Researcher: The target is an SH3 domain-containing protein: MRARLLCDYRAAYANPIRFHAGQQVAIGVRDEEWPAFAWVNTGEGHAGWAPAAWLRPLGDGLAEALRDYDARELDAHQGEHVLLHYEHGGWWWSERADGTQGWLPAADLELLDDTTPQLQTAQENLP

The starting minibinder is: SKEEFLRAVRAQAKAIAEKHLAELRARGKRGAPEISRAFHAELADYMQSSVDEDLFGAQSQILLDVLREYRRQREEILQ

The two are predicted to dock like this:
């Protein structure tokens, strides 16, 4: 899926949180306005918002990560085209033309793709 | 001390919220989404500090308390 930036976007967080599948983390509050995210401490005192659905609660304020996560955001310019990979909590994990990946807020994106039929038409002619 | 640290964290988190609420009062509805985003980012960046496990729960609750109060006041300003 392709999109265009409606405005410049600059990454907001100075030290984005990261964790790996299988990692145990401390899990805190859920944001009532962003209920898809929970406040997480990954050890060594680093904390940040992470997708709650990617964390399996273990009890006692602990959780196990179900997949790798990086809270890294993209810096992107108004009118720039990006590839959208998947959406979570009002954000798209996106890819710039140079291959760099990171989050962009859905509110700053205009979706461009309706369909891309050229390759699909060739596949549809098979059996 | 842990108590002094948590008091400083609460005071600073409230100060961040007050700064952004003041800006919202000055700019009104047309600035509200940008100000809210800047508030959340600045608050999260501040709260991202080295803590031990004993402080994480209390820090997490401070964060929620400040978010609730910020949103309550934001709603009053935007009415």
């Amino acid at each position: 899926m392709r999109a265009r930036l409606l405005c410049d976007y600059r990454a907001a967080y100075a030290n984005p949180i990261r964790f790996h599948a299988g990692q145990q983390v401390a899990i805190g509050v859920r944001d009532e306005e962003w209920p898809a995210f929970a406040w997480v401490n990954t050890g060594e005192g680093h904390a940040g918002w992470a997708p709650a659905a990617w964390l399996r609660p273990l009890g006692d304020g602990l959780a196990e990560a179900l997949r790798d996560y990086d809270a890294r955001e993209l810096d992107a310019h108004q009118g720039e085209h990006v590839l959208l990979h998947y959406e979570h909590g009002g954000w798209w994990w996106s890819e710039r033309a140079d291959g760099t990946q990171g989050w962009l807020p859905a509110a700053d994106l205009e979706l461009l793709d309706d369909t891309t039929p050229q390759l699909q038409t060739a596949q549809e002619n098979l059996p | 001390s842990k108590e002094e640290f948590l008091r400083a964290v609460r005071a600073q988190a409230k100060a961040i919220a007050e700064k952004h609420l003041a800006e919202l009062r000055a700019r009104g509805k047309r600035g509200a989404p940008e100000i809210s985003r800047a508030f959340h980012a600045e608050l999260a960046d501040y709260m991202q500090s080295s803590v031990d496990e004993d402080l994480f729960g209390a820090q997490s609750q401070i964060l929620l308390d400040v978010l609730r109060e910020y949103r309550r006041q934001r709603e009053e300003i935007l009415q």

Modeller: All structures and binding effects here are computational predictions, with no experimental measurements behind them.

Researcher: With the starting sequence as the template, is F56W/R74P affinity-enhancing, affinity-reducing or neutral?

Modeller: Affinity-reducing, by prediction, so the template stays. W56 covers the same target strands as F56, at A26 to G28 and W39 to N41. P74 gives up the salt bridge to target E33, and binder S60 loses its hydrogen bond to the backbone of target V29. Proline may also strain helix 3, but neither swap is isolated.

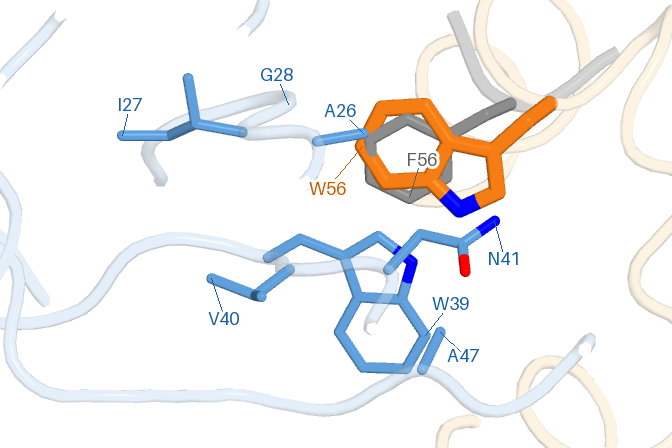
F56W beside target A26 to G28 and W39 to N41, with the old side chain gray, the new one orange and target residues blue. In every panel, a dashed line is a polar contact in that particular model; a bond that most other predictions lack is treated as absent in the text.

Researcher: Any binding benefit from R37Y?

Modeller: None. It's a large predicted liability. R37, in helix 2, rests against target Y9, whereas the tyrosine design has no reliable binding arrangement. The site may need arginine's flexible reach or its charged guanidinium tip, both missing from a rigid, neutral ring.

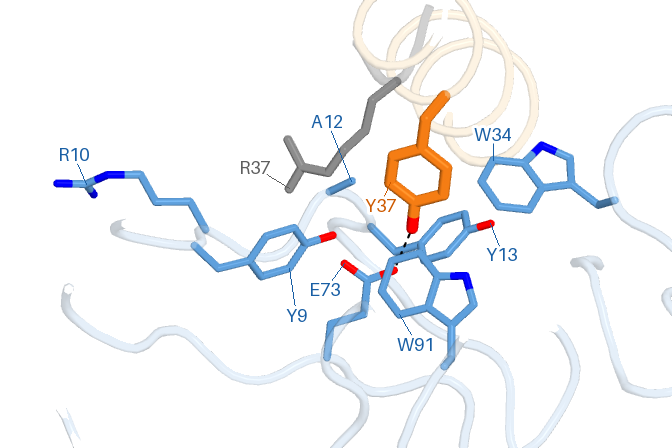
R37Y near target Y9, R10, A12 and Y13.

Researcher: Is S60W bad news for binding?

Modeller: Yes, very bad news in the predictions. The small S60 in helix 3 hydrogen-bonds to the backbone of target V29, and with tryptophan the binder cannot be placed confidently. So close an approach probably leaves no room for a bulky ring.

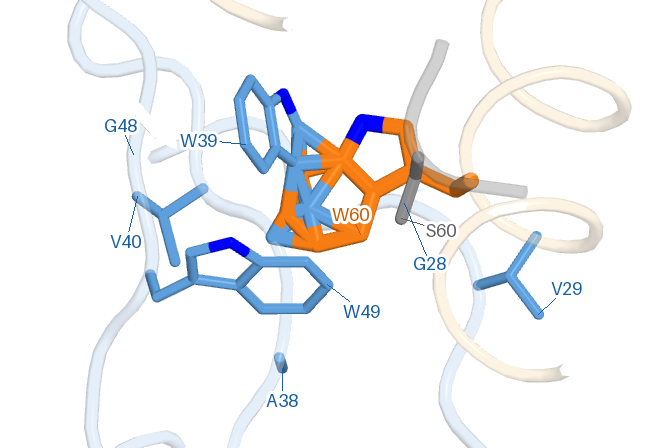
S60W near target G28, V29 and W39.

Researcher: What does M47F/L64R do to affinity?

Modeller: Nothing meaningful; predicted affinity holds steady, and the template stays. F47 lies against target W39 as methionine does, while R64 keeps leucine's contact with target V29 and also reaches E32. Binder D45 loses its hydrogen bond to the backbone of target A14. Both replacements seem to preserve the nonpolar contacts, arginine through its long stem.

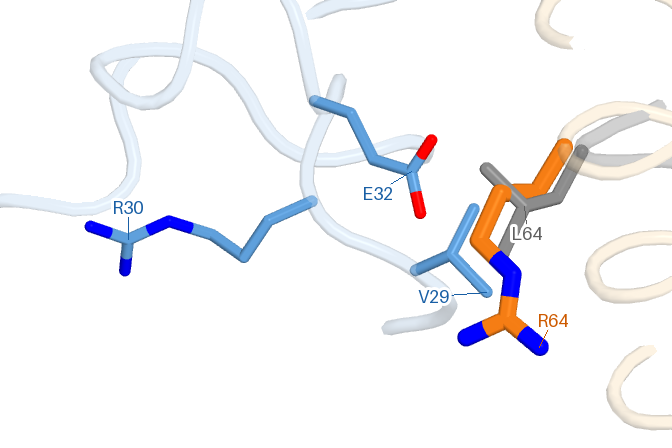
L64R beside target V29, R30 and E32.

Researcher: How would you classify F56T/R68H?

Modeller: As strongly affinity-reducing in the predictions. In the template, F56 spreads across the target's strands and R68 forms a salt bridge with target E32. This design has no dependable bound structure. Threonine offers less nonpolar surface and histidine is shorter and mostly uncharged, so either could be responsible.

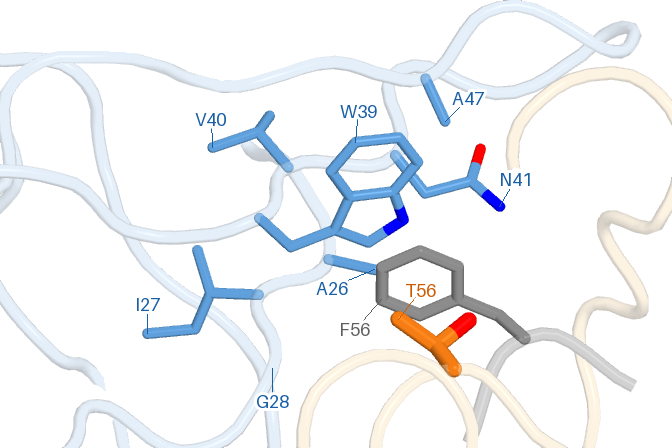
F56T beside target I27, W39 and V40.

Researcher: Does binding gain anything from A41Y/F56K?

Modeller: No, the pair is a severe predicted liability. Binder A41 touches target A12 in the template, and F56 covers the strand patch, but how this design would dock is uncertain. Lysine plausibly suits that largely nonpolar patch poorly, though its effect cannot be separated from the tyrosine's.

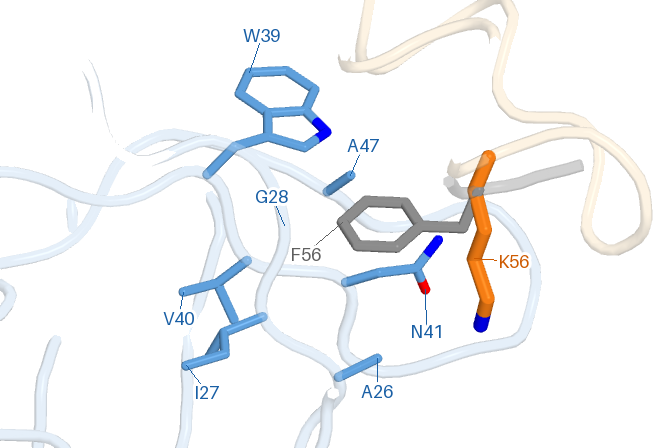
F56K beside target A26, I27 and W39.

Researcher: Is L67Q/R74P bad news?

Modeller: Yes, predicted binding is far worse, with no trustworthy placement. The swaps remove the leucine that leans on target W49 and the arginine that pairs with target E33. A polar amide beside tryptophan and a proline within helix 3 could both contribute.

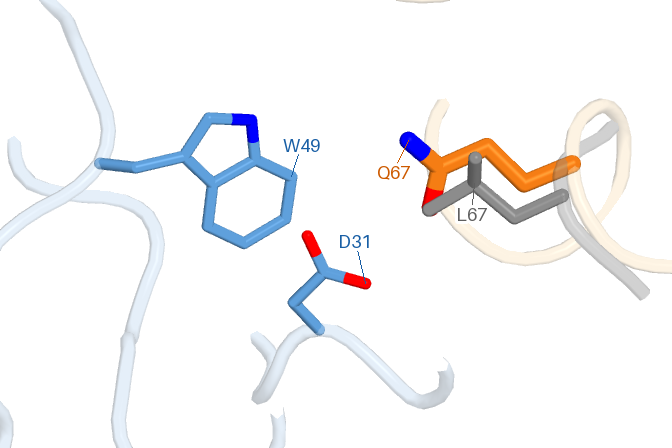
L67Q near target D31 and W49.

Researcher: What does Q48N do to affinity?

Modeller: It raises predicted affinity, and this design becomes the template. Both amides hydrogen-bond from helix 2 to the target backbone at N15 and A47, but the packing shifts from target N15 and A47 to H46 and A47. Being a carbon shorter, asparagine may make the same bonds with a neater fit and less flexibility to lose.

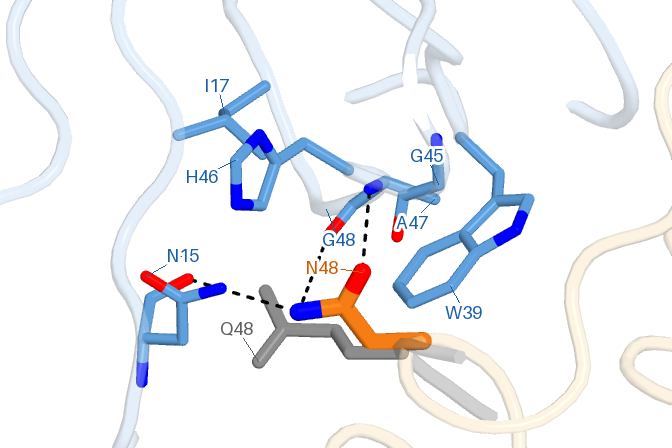
Q48N among target N15, H46 and A47.

Researcher: On that template, is E53D enhancing, reducing or neutral?

Modeller: Neutral for predicted affinity, so it is not adopted. E53, in the binder's loop, hydrogen-bonds to the backbone of target E44. D53 instead bonds to target N41 and the G45 backbone while touching G43. The shorter acid apparently trades partners for little net gain.

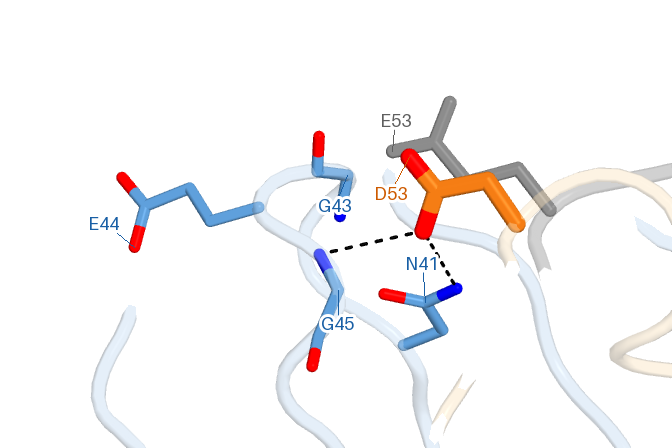
E53D beside target N41, G43, E44 and G45.

Researcher: Any benefit from F56T/S60V?

Modeller: None. It's a major predicted liability, leaving the binding mode unresolved. Threonine removes the ring that covers the target's strands, and valine lacks the hydroxyl that bonds to the backbone of target V29. Either loss might unseat this end of helix 3.

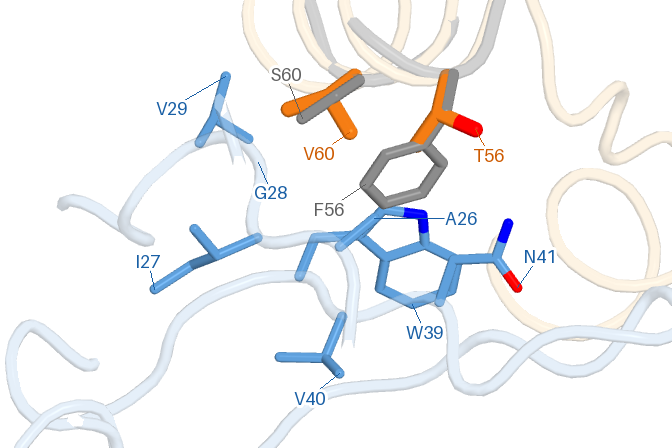
F56T/S60V laid onto the template's pose, near target G28, V29 and W39.

Researcher: Would R37Y/N48M be bad news for binding?

Modeller: Yes, very bad by prediction, and no convincing complex emerges. In the template, R37 touches target Y9 and bonds to the R10 backbone, while N48 makes backbone hydrogen bonds that methionine's side chain cannot replace. R37Y is damaging alone on the starting sequence, so methionine's share is unknown.

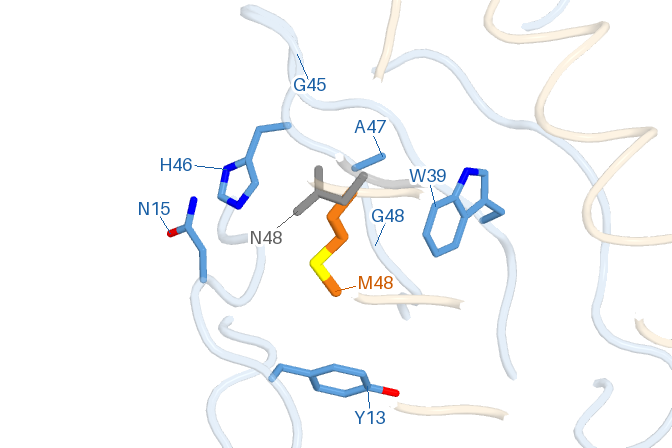
N48M among target N15, H46 and A47.

Researcher: What happens to affinity with R37K/R68K?

Modeller: It falls sharply in the predictions. K37 only grazes target Y9 and loses the bond to R10, and K68 fails to hold target E32. Binder R71 and R74 also lose their salt bridges to target E33, although binder E53 gains a bond to target N41. Positive charge alone seems insufficient; arginine's reach and broad tip may matter at one or both sites.

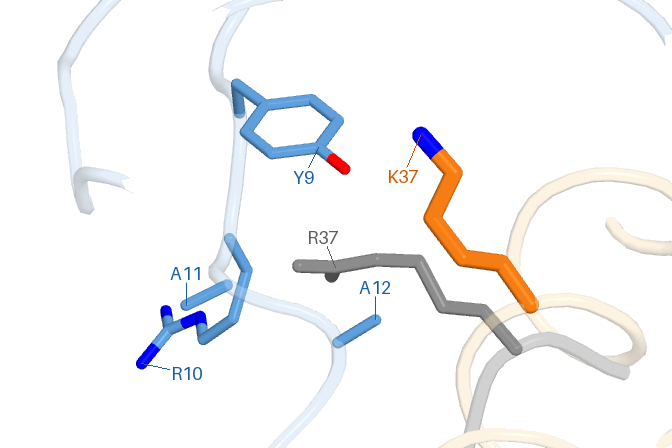
R37K beside target Y9, R10 and A12.

Researcher: How does A41Y/D45N classify?

Modeller: As affinity-enhancing by prediction, and both swaps join the template. Y41 keeps alanine's contact with target A12, adds Y13 and E73, and hydrogen-bonds to Y9 and E73. N45 keeps aspartate's bond to the target backbone at A14 and adds one at A12, plausibly because an amide can donate as well as accept. Binder E53 gains a bond to target N41, while binder A44 leaves target Y13. Neither swap can take sole credit.

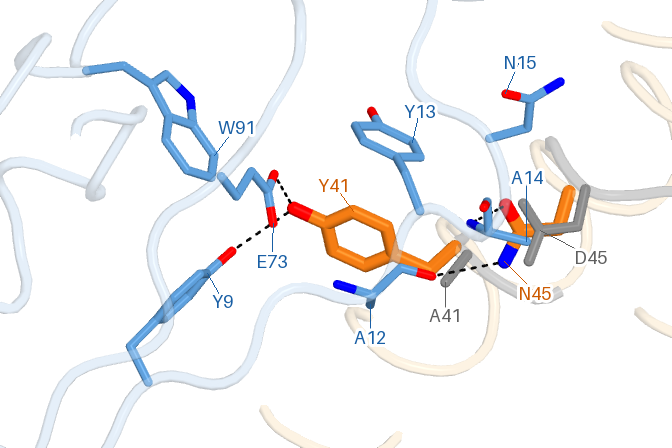
A41Y/D45N near target Y9, A12, A14 and E73.

Researcher: Is there a binding benefit from E53K/R71M?

Modeller: None. It's a large predicted liability. K53 lets go of target N41, G43 and G45. M71 still touches target E33 but cannot form arginine's salt bridges to D31 and E33, and binder R74 loses its bridge too. Both original charges may suit their sites, though the effects are entangled.

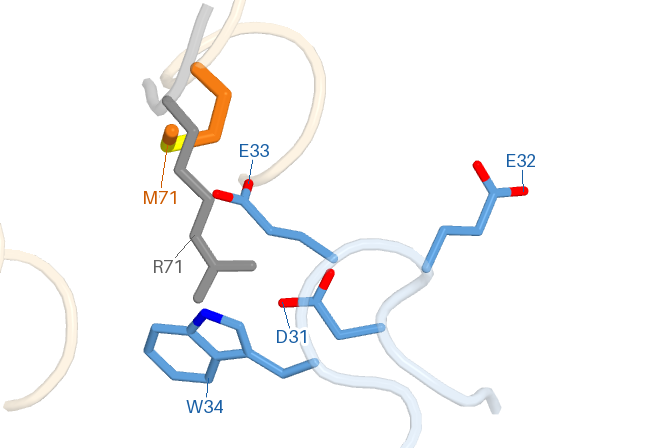
R71M beside target D31, E32 and E33.

Researcher: Is Y41A/N48S bad news?

Modeller: No, neither good nor bad in the predictions, so the template stays. Binder A41 gives up the tyrosine's hydrogen bonds but still touches target A12 and Y13. S48 bonds to the target backbone at A47 and no longer at N15. Binder R37 moves from target Y9 to a salt bridge with D108, which may offset the losses.

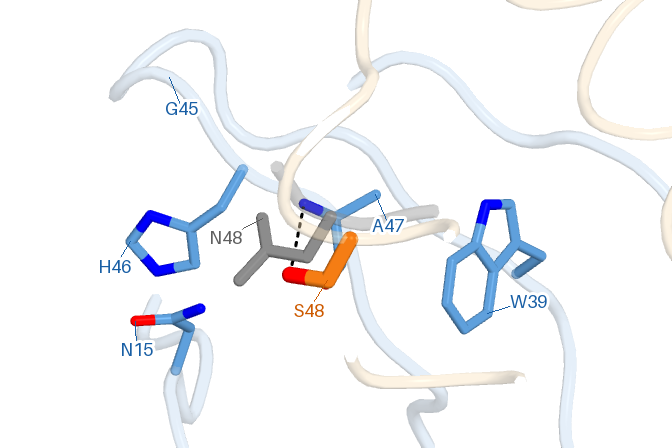
N48S near target N15, H46 and A47.

Researcher: What does Y41A/E53D do to affinity?

Modeller: It raises predicted affinity, making this design the template. Alanine again sheds the bonds to target Y9 and E73, while D53 keeps glutamate's bonds to target N41 and G45 but leaves G43. Binder R37 switches to target D108, and binder H40 now rests against and hydrogen-bonds to target Y13. The smaller residue at 41 may let its neighbours settle, but E53D is neutral alone on an earlier template and Y41A is never isolated, so the cause is uncertain.

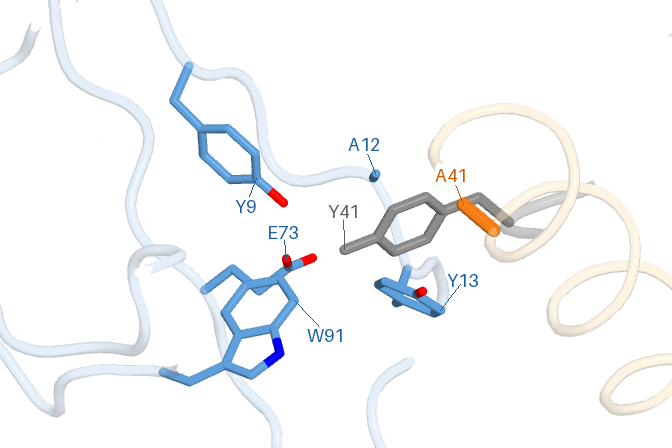
Y41A near target Y9, A12, Y13 and E73.

Researcher: Is L63Y/R71E enhancing, reducing or neutral?

Modeller: Strongly affinity-reducing, as modelled, so the template stays. Y63 keeps leucine's contacts with target W39 and W49 and adds a hydrogen bond to W49. E71 replaces the salt bridges to target D31 and E33 with a negative charge close to E33, and binder H40 loses its bonds to target Y13 and D31. Repulsion is a likely cause, though the tyrosine may contribute.

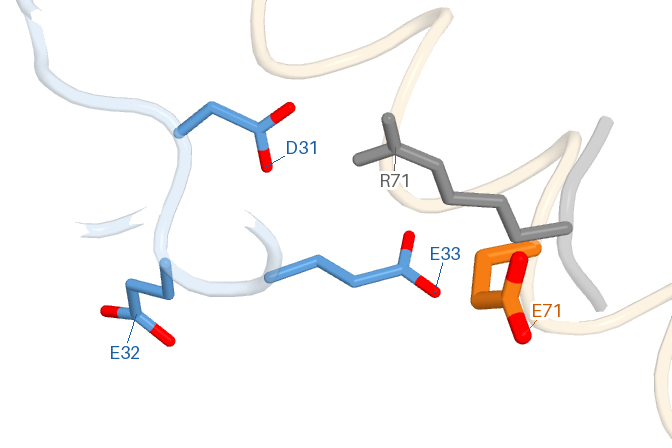
R71E beside target D31, E32 and E33.

Researcher: Which design is best overall?

Modeller: The one carrying D45N/Q48N/E53D, with alanine restored at 41, which is predicted to bind far better than the start: SKEEFLRAVRAQAKAIAEKHLAELRARGKRGAPEISRAFHAELANYMNSSVDDDLFGAQSQILLDVLREYRRQREEILQ

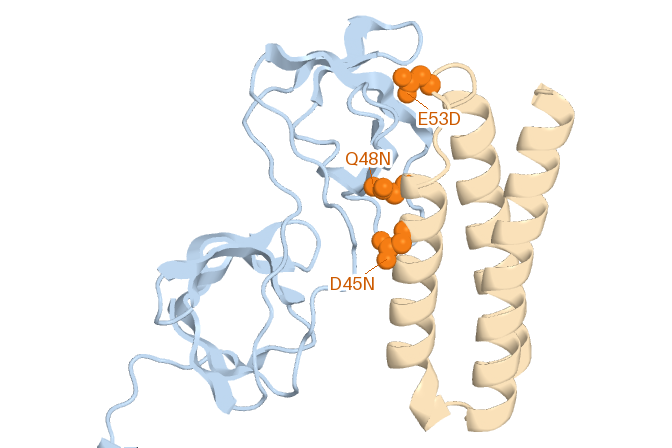
The whole final complex, with the target pale blue, the binder pale orange and the D45N/Q48N/E53D side chains as orange spheres.

Researcher: What does this target want from a binder?

Modeller: The predictions favor a nonpolar centre, with binder F56 across the target's strands and binder M47, L63 and L67 against the target's W39 and W49 surface. Next to it, binder position 60 suits a small hydrogen-bonding residue. Around that centre, they favor short polar side chains: asparagines at 45 and 48 for the target's backbone, and aspartate at 53, where glutamate also serves. They also favor binder H40 and a small A41 beside target Y13, arginine at 37 facing target D108, and arginines at 68, 71 and 74 along the target's acidic D31 to E33 loop.

They disfavor tyrosine at 37 and tryptophan at 60. On the less certain evidence of paired swaps, they also argue against a small or charged residue at 56, proline in helix 3, lysine standing in for arginine, and neutral or acidic replacements for the arginines facing the acidic loop.